Biochemist: The target is a bacterial organic solvent tolerance-like N-terminal domain-containing protein: MFKFLLTLISLVFSLTPSFAEGIKIDAKSFKAYGENKVSYTGNVKVTIGSRGELTCDVLTVYLNDKGDVKKVSANGHVRYSDETYTIVGKMAEYDPINSLVIFTGNVVVKTESGILKGDKAFFNLKTKRFEMFSNEKVRTVFKIQEKVNGEEKASTG

The starting minibinder is: DEDYGYYVLYFDGNKFIAFPLKSKEAAEELKEELLEESTSKDSKVAIVKRDEAKEGLLEFLKEVEEQ

This is the structural model for those sequences.
Amino acid sequence: MFKFLLTLISLVFSLTPSFAEGIKIDAKSFKAYGENKVSYTGNVKVTIGSRGELTCDVLTVYLNDKGDVKKVSANGHVRYSDETYTIVGKMAEYDPINSLVIFTGNVVVKTESGILKGDKAFFNLKTKRFEMFSNEKVRTVFKIQEKVNGEEKASTG
Amino acid sequence: DEDYGYYVLYFDGNKFIAFPLKSKEAAEELKEELLEESTSKDSKVAIVKRDEAKEGLLEFLKEVEEQ
Repeated sequence: MFKFLLTLISLVFSLTPSFAEGIKIDAKSFKAYGENKVSYTGNVKVTIGSRGELTCDVLTVYLNDKGDVKKVSANGHVRYSDETYTIVGKMAEYDPINSLVIFTGNVVVKTESGILKGDKAFFNLKTKRFEMFSNEKVRTVFKIQEKVNGEEKASTG
Repeated sequence: DEDYGYYVLYFDGNKFIAFPLKSKEAAEELKEELLEESTSKDSKVAIVKRDEAKEGLLEFLKEVEEQ
């Protein structure tokens, strides 16, 4: 059960399921608060397998009494990136029980087709549903694709 | 992702949602439901095949920006 949970986390962040999908956390400092909470502070960098990376000011891991991850919270200048997405916000939260990742605070999602800006973004790791919300307006910027070689022949129009 | 051949893209000004669907029939049914339930006159809904998602999302974002 825990094996599948860890695999699922790495798959979503890196799109690459593998043994090397372990999580590596680099930070200036680390502090344990009893058995249920660990905080990482200072240029926090989370490497997710070989492809995903998250950076933030403070990362907090909440554990249940059995030592399972109950929640992960990232605070301050949160940036996630992989080969497909770049996501920026003030905070991010991961709930492994509901397979849900939430970014909040001036959220920007960059994709191959364009950029979405809003207040919150929700991504369900199991269903792959994506939602972005803004109290005012979700702003969109599309990316223009341009073919350099120009395959069009003038003969047909 | 493996069985999801389609997306339904939805935008109403305050929300952008991408719904993964397994079949074209399910996507068309959801599109009709979203159009019926929407109270916003600015709502846009599009069905996109997963293997054309990049182009489909681009076309959708262009349409949204023209509002």

Where do they meet?

Structural biologist: Every structure and binding effect here is a prediction, with no experiment behind it. The binder's second strand pairs with the target's backbone at Phe130 and Met132, and the preceding loop meets target Ser134 through Val138. Its second helix lies against target Ser113, Thr140 and Phe142. The binder has 67 residues, so higher numbers always belong to the target.

Biochemist: With that binder as the baseline, what do Ala53 to Ile and Lys62 to Asp do?

Structural biologist: Both sit in the second helix, where Ala53 has no stable contact and Lys62 rests against target Phe142. The variant underperforms in silico and cannot be placed reliably. Short, charged aspartate may cover the aromatic ring poorly, but neither substitution is isolated.

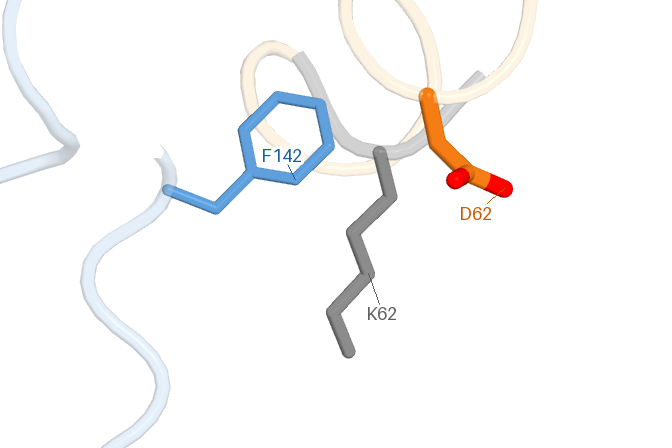
Lys62 to Asp beside target Phe142, with the old side chain gray, the new one orange and the target blue. The close-ups each come from a single predicted structure, whose polar contacts are dashed; the text counts only contacts that most of the models share.

Biochemist: What about Asp1 to Ser with Phe11 to Trp?

Structural biologist: Terminal Asp1 has no regular partner, while Phe11, in the first strand, touches target Val138. This variant is predicted to bind much more weakly. Its placement is uncertain, though the larger indole might crowd the site.

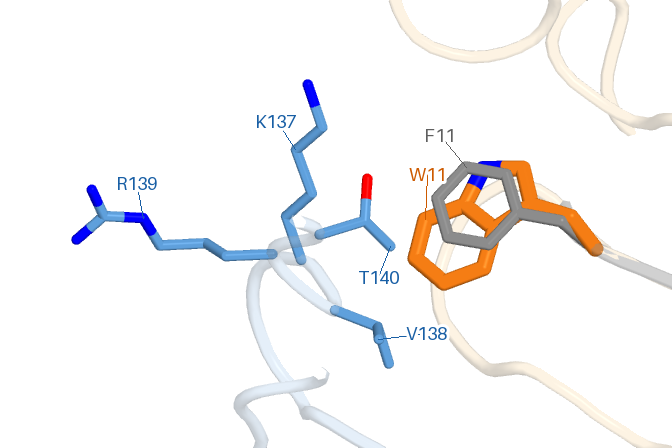
Phe11 to Trp, overlaid on the earlier pose, near target Val138 and Thr140.

Biochemist: And Ala18 to Ile with Pro20 to Tyr?

Structural biologist: On the pairing strand, Ala18 hydrogen-bonds backbone to backbone with target Phe130, and Pro20 meets Lys128 and Arg129. The combination is computed to be strongly unfavorable. No dependable complex emerges, so contacts cannot show which substitution is responsible.

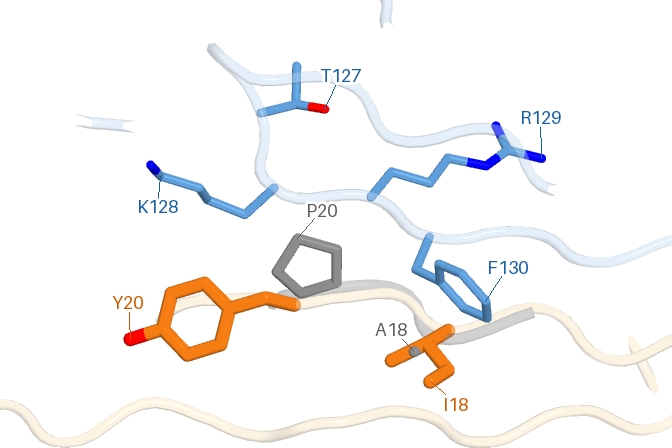
Pro20 to Tyr and Ala18 to Ile, overlaid on the earlier pose, along target Thr127 through Phe130.

Biochemist: How does Phe19 to Glu fare?

Structural biologist: Phe19, on that same strand, lies against target Arg129. The variant is predicted to bind far more tightly and becomes the baseline. Glu19 keeps the contact and adds a salt bridge, so complementing the arginine's charge probably explains the gain. Elsewhere, binder Lys54 gains a salt bridge to Glu112, and Lys15 shifts from Phe133 to Glu131.

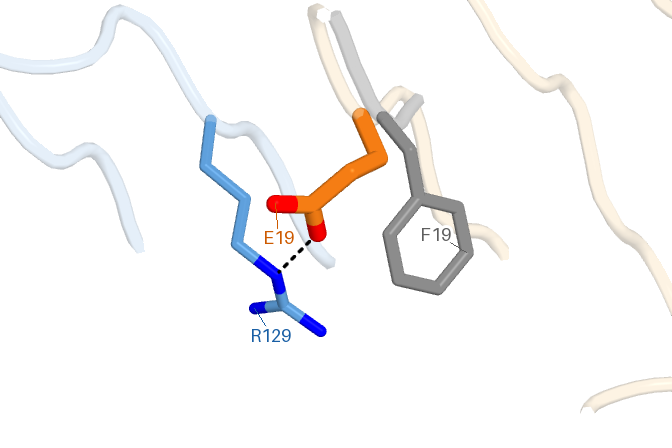
Phe19 to Glu beside target Arg129.

Biochemist: What happens with Lys15 to Ala and Glu19 to Trp?

Structural biologist: These strand residues face opposite charges, target Glu131 and Arg129 respectively. Replacing them underperforms badly in silico, leaving no trustworthy pose. Tryptophan cannot form the salt bridge, a likely cost, although losing the lysine may contribute.

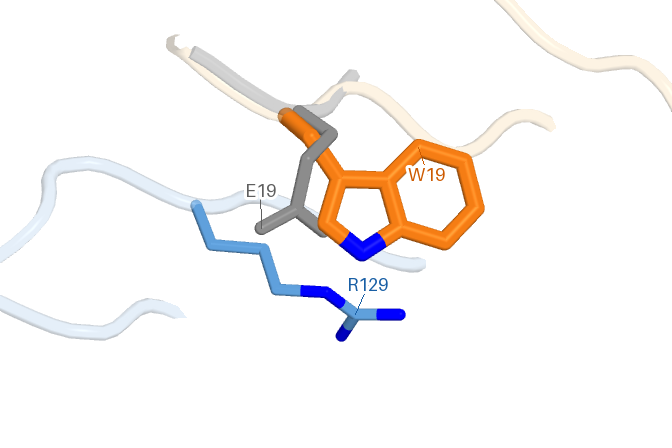
Glu19 to Trp, overlaid on the earlier pose, beside target Arg129.

Biochemist: And Leu57 to Phe alone?

Structural biologist: Leu57 extends from the second helix to target Ser113. The substitution is computed to be unfavorable. Phenylalanine only grazes that serine, suggesting that a flat ring fits here less well than branched leucine.

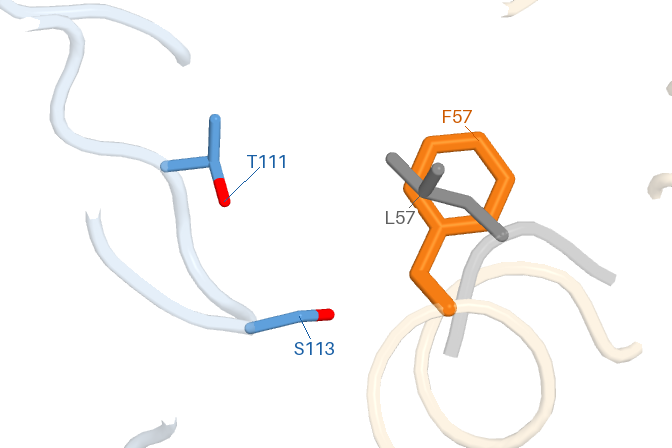
Leu57 to Phe near target Thr111 and Ser113.

Biochemist: What of Tyr4 to Leu with Phe16 to Trp?

Structural biologist: Loop residue Tyr4 brushes target Thr127. Phe16 nestles against Leu116 and Phe130 while its backbone pairs with Met132. The variant is predicted to bind far more weakly, with no clear docking position. Tryptophan may be too bulky for that hydrophobic patch, but Leu4 could also matter.

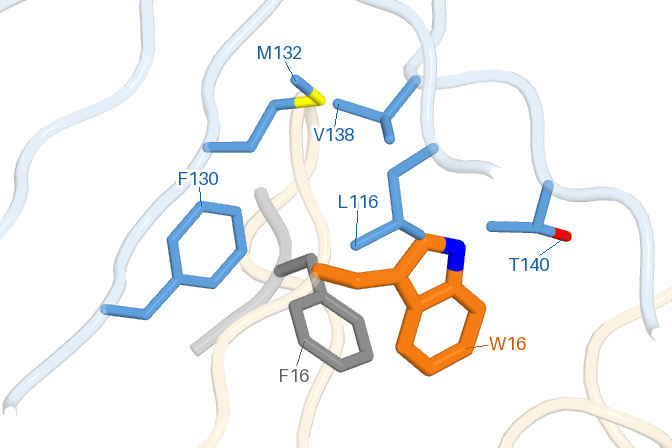
Phe16 to Trp, overlaid on the earlier pose, among target Leu116, Phe130 and Met132.

Biochemist: How about Lys54 to Arg and Leu61 to Gln?

Structural biologist: In the second helix, Lys54 forms a salt bridge with target Glu112 and a backbone hydrogen bond to Ser113, while Leu61 covers Thr140 and Phe142. Together the substitutions are computed to be highly unfavorable. The binder shifts, Arg54 finds no lasting partner, Gln61 retains only Phe142, and Leu57 and Lys62 lose their contacts. A polar amide on this largely nonpolar face may help unseat the helix.

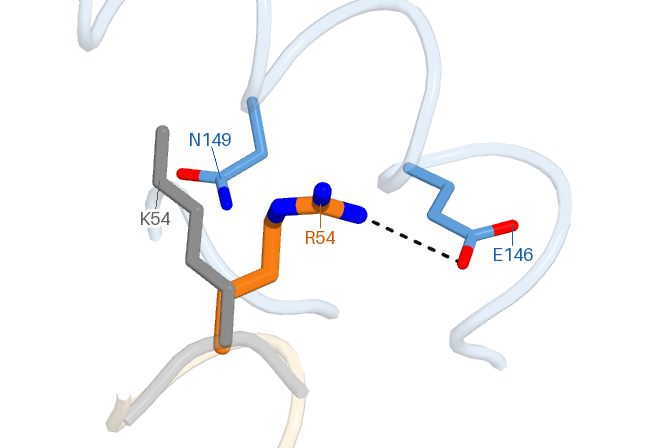
Lys54 to Arg near target Glu146 and Asn149, with the old binder overlaid on the new pose.

Biochemist: And Phe11 to Tyr with Lys54 to Ala?

Structural biologist: Phe11 touches target Val138, and Lys54 has those links to Glu112 and Ser113. This variant outperforms the baseline in silico, and both substitutions carry forward. Tyr11 keeps the Val138 contact, reaches Thr140 and hydrogen-bonds to the Val138 backbone. Ala54 gives up the salt bridge but keeps its backbone bond, and the helix gains contacts with Gly114, Thr140 and Val141. The added hydroxyl, a better-seated helix or both could be responsible.

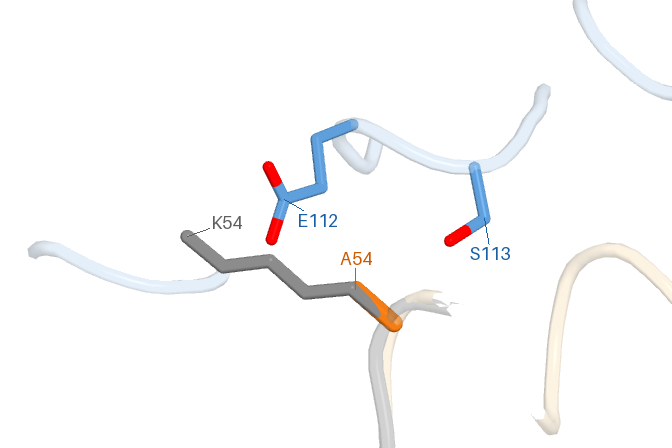
Lys54 to Ala near target Glu112 and Ser113, with the old binder overlaid on the new pose.

Biochemist: What do Phe16 to Met and Pro20 to Trp do?

Structural biologist: Phe16's ring sits against target Leu116 and Phe130, and Pro20 now touches Thr127 through Arg129. The pair underperforms severely in silico, and the binding arrangement is unresolved. Each position has now featured in two large losses, hinting that the original shapes matter, though neither is changed alone.

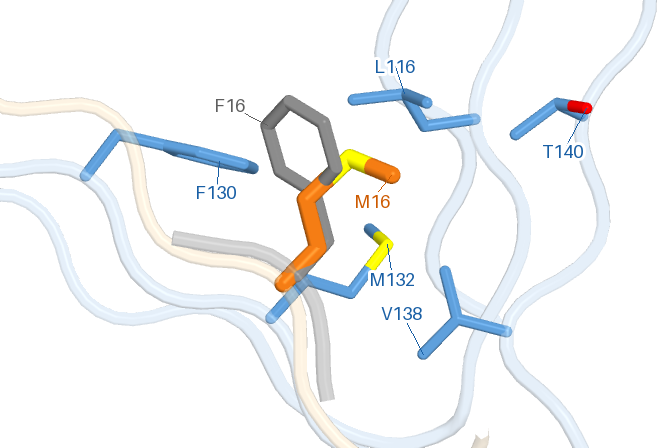
Phe16 to Met among target Leu116, Phe130 and Met132.

Biochemist: What about Ala18 to Ile with Ala53 to Phe?

Structural biologist: Ala18 offers only its backbone bond to target Phe130, and Ala53 makes no persistent contact. The variant is predicted to bind more tightly and becomes the baseline. Ile18 adds side-chain contact with Tyr85 and Phe130, while Phe53 reaches Thr84, so either may bury surface that alanine leaves open. Since Ile18 is accommodated here, Tyr20 looks the likelier cause of their earlier joint loss.

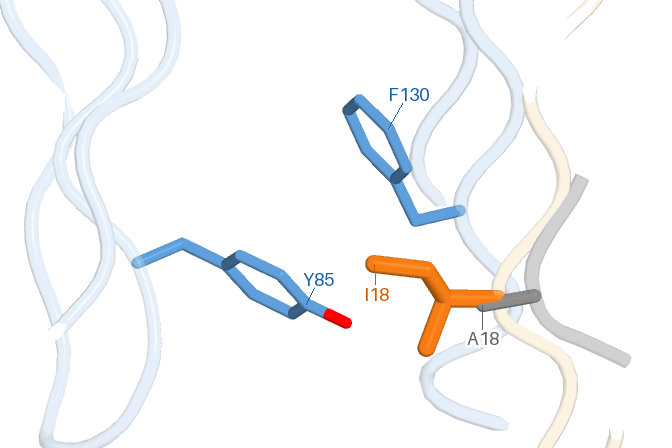
Ala18 to Ile beside target Tyr85 and Phe130.

Biochemist: And Asn14 to Ser?

Structural biologist: This loop asparagine hydrogen-bonds to the target backbone at Ser134, Asn135 and Glu136. Predicted binding is essentially unchanged, so the baseline stays. Serine keeps just the backbone pairing with Ser134, suggesting that the amide's bonds add little net benefit.

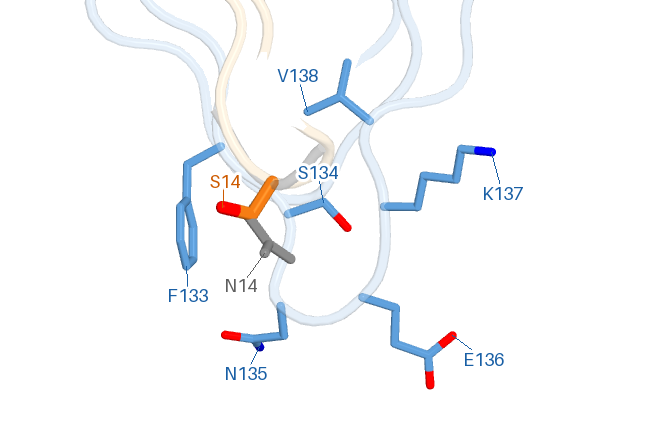
Asn14 to Ser along target Phe133 through Val138.

Biochemist: How do Asn14 to Tyr and Ile18 to Tyr fare?

Structural biologist: Asn14 makes those loop bonds, and Ile18 touches target Tyr85 and Phe130. The result is computed to be very unfavorable. Both backbone pairings survive, but Tyr14 trades side-chain hydrogen bonds for packing against Asn135 and Glu136, and Tyr18 loses Tyr85. Given that serine is tolerated at 14, poor fit at 18 seems more likely, though unproven.

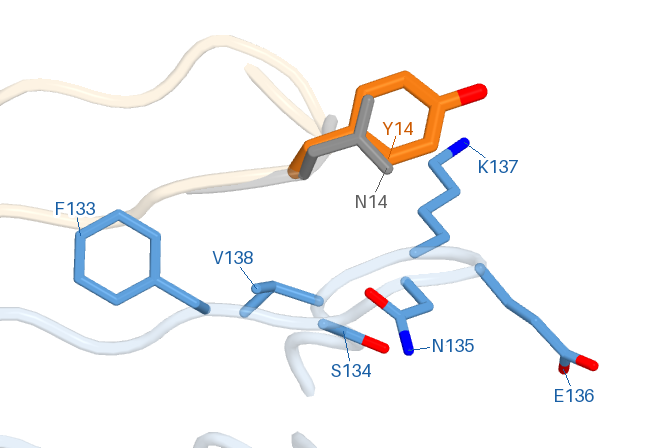
Asn14 to Tyr near target Ser134, Asn135 and Glu136.

Biochemist: What about Lys15 to Arg with Ser40 to Asn?

Structural biologist: Lys15 lies against target Glu131, whereas loop residue Ser40 has no steady partner. The variant matches the baseline in silico and is not kept. Arg15 forms a salt bridge with Glu131 but approaches positive Arg129, so attraction and repulsion may cancel. Asn40 remains unengaged.

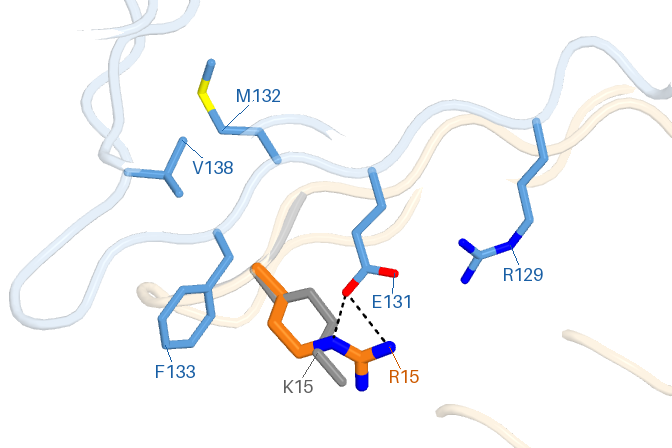
Lys15 to Arg near target Arg129 and Glu131.

Biochemist: And Tyr11 to Ile with Leu61 to Phe?

Structural biologist: Tyr11 touches and hydrogen-bonds to target Val138, while Leu61 meets Ser113, Gly114, Thr140 and Phe142. This variant is predicted to bind more weakly. Phe61 additionally reaches Leu116, but Ile11 loses Val138 and only skims Thr140. Losing the tyrosine may outweigh any benefit from the extra packing.

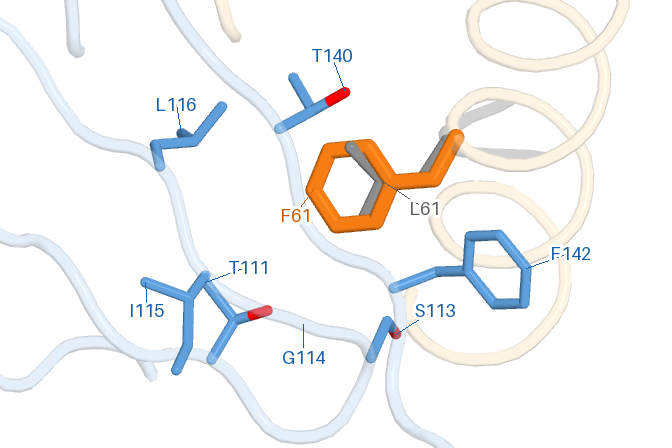
Leu61 to Phe among target Ser113, Gly114, Leu116, Thr140 and Phe142.

Biochemist: What happens with Gly5 to Lys and Tyr10 to Phe?

Structural biologist: Neither first-strand residue consistently touches the target. The pair is computed to be about neutral, leaving the baseline in place. The replacements make no stable contact either, which probably explains the indifference.

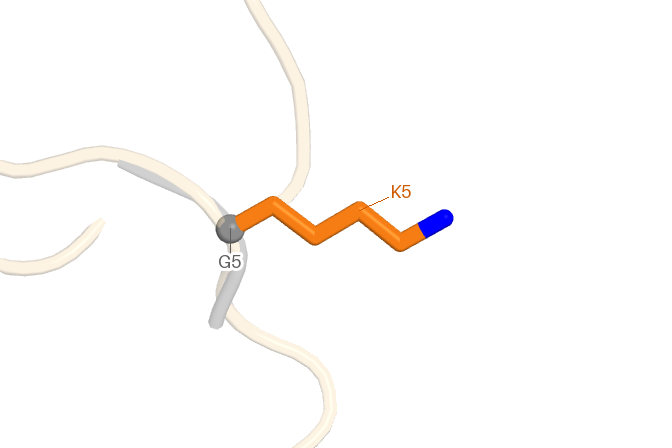
Gly5 to Lys, with no target residue near enough to draw.

Biochemist: And Ala54 to Thr?

Structural biologist: Ala54 holds target Ser113 through the helix backbone. Predicted binding hardly moves, and alanine stays. Threonine makes the same hydrogen bond, which apparently needs no particular side chain.

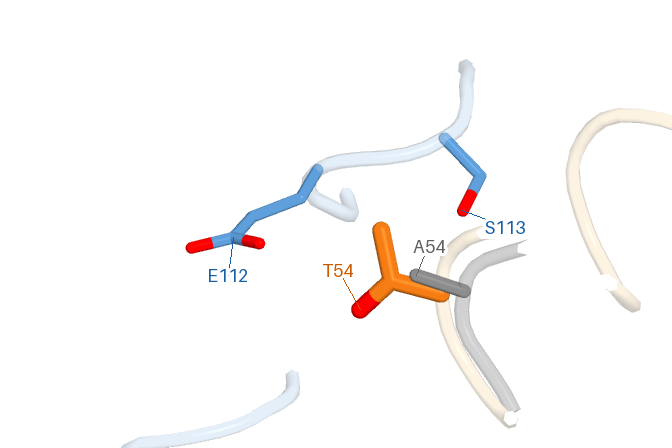
Ala54 to Thr beside target Glu112 and Ser113.

Biochemist: How about Gly13 to Gln with Asn14 to Phe?

Structural biologist: In the loop, Gly13 pairs with the backbone of target Val138, and Asn14 bonds to Ser134 through Glu136. The variant performs like the baseline in silico and is set aside. Both backbone pairings persist. Gln13 adds a hydrogen bond to Glu136 and contact with Lys137, while Phe14 leans on Asn135 and Glu136. Tolerance of this ring further implicates Tyr18 in the double-tyrosine loss.

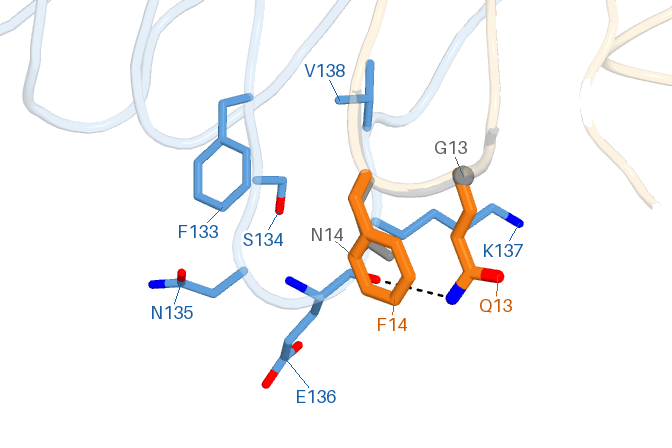
Asn14 to Phe and Gly13 to Gln along target Phe133 through Val138.

Biochemist: What does Asn14 to Lys do?

Structural biologist: It replaces the same amide that bonds to target Ser134 through Glu136. The variant is predicted to bind about as tightly, so asparagine remains. Lys14 keeps the Ser134 pairing and both touches and hydrogen-bonds to Asn135, again suggesting that the backbone matters most here.

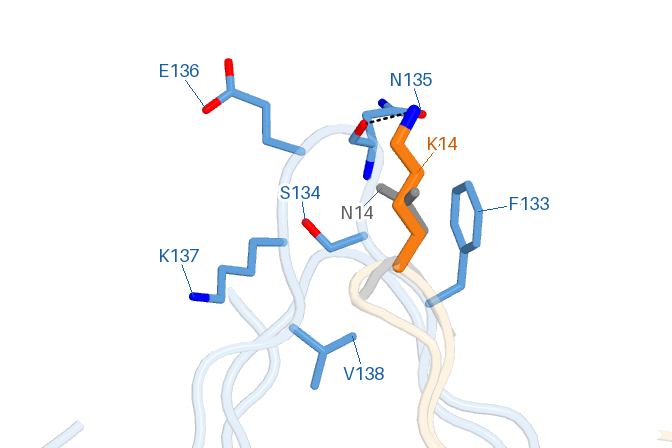
Asn14 to Lys near target Ser134, Asn135 and Glu136.

Biochemist: Which design comes out best overall?

Structural biologist: The one carrying Phe11 to Tyr, Ala18 to Ile, Phe19 to Glu, Ala53 to Phe and Lys54 to Ala. It is predicted to bind far more tightly than the start, with a confidently modelled interface.

Its sequence is: DEDYGYYVLYYDGNKFIIEPLKSKEAAEELKEELLEESTSKDSKVAIVKRDEFAEGLLEFLKEVEEQ

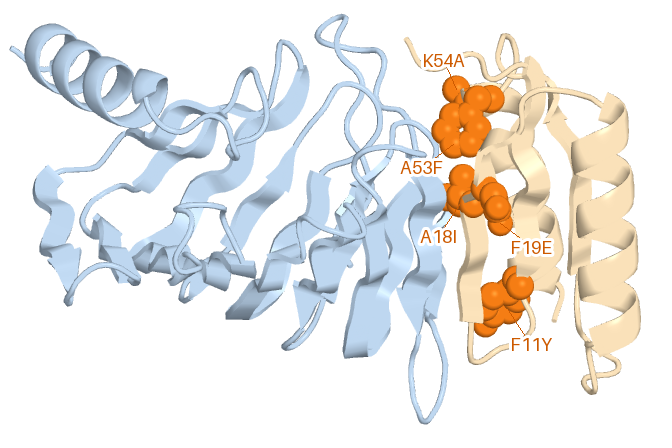
The final complex, with the target pale blue, the binder pale orange and the side chains that differ from the start as orange spheres.

Biochemist: So what does this target want from a binder?

Structural biologist: The predictions favor a strand paired with target Phe130 and Met132, carrying an acidic residue at binder position 19 to meet Arg129. That is the only gain traced to a single substitution. With less certainty, they favor phenylalanine at 16 against Leu116, branched isoleucine at 18 against Tyr85 and Phe130, compact proline at 20, and tyrosine at 11 to bond with the Val138 backbone.

On the helix, they favor a nonpolar face, with Leu57 against target Ser113, Leu61 over Thr140 and Phe142, and possibly Phe53 against Thr84. A small residue suffices at binder position 54, and position 14 accepts varied side chains with its backbone pairing intact.

The predictions argue against phenylalanine at 57 and aromatics at 19. Paired substitutions also cast doubt on tryptophan at 11 or 16, large rings at 18 or 20, glutamine at 61 and aspartate at 62. Extra contacts alone do not ensure tighter predicted binding, and a new charge should suit all its neighbors on the target.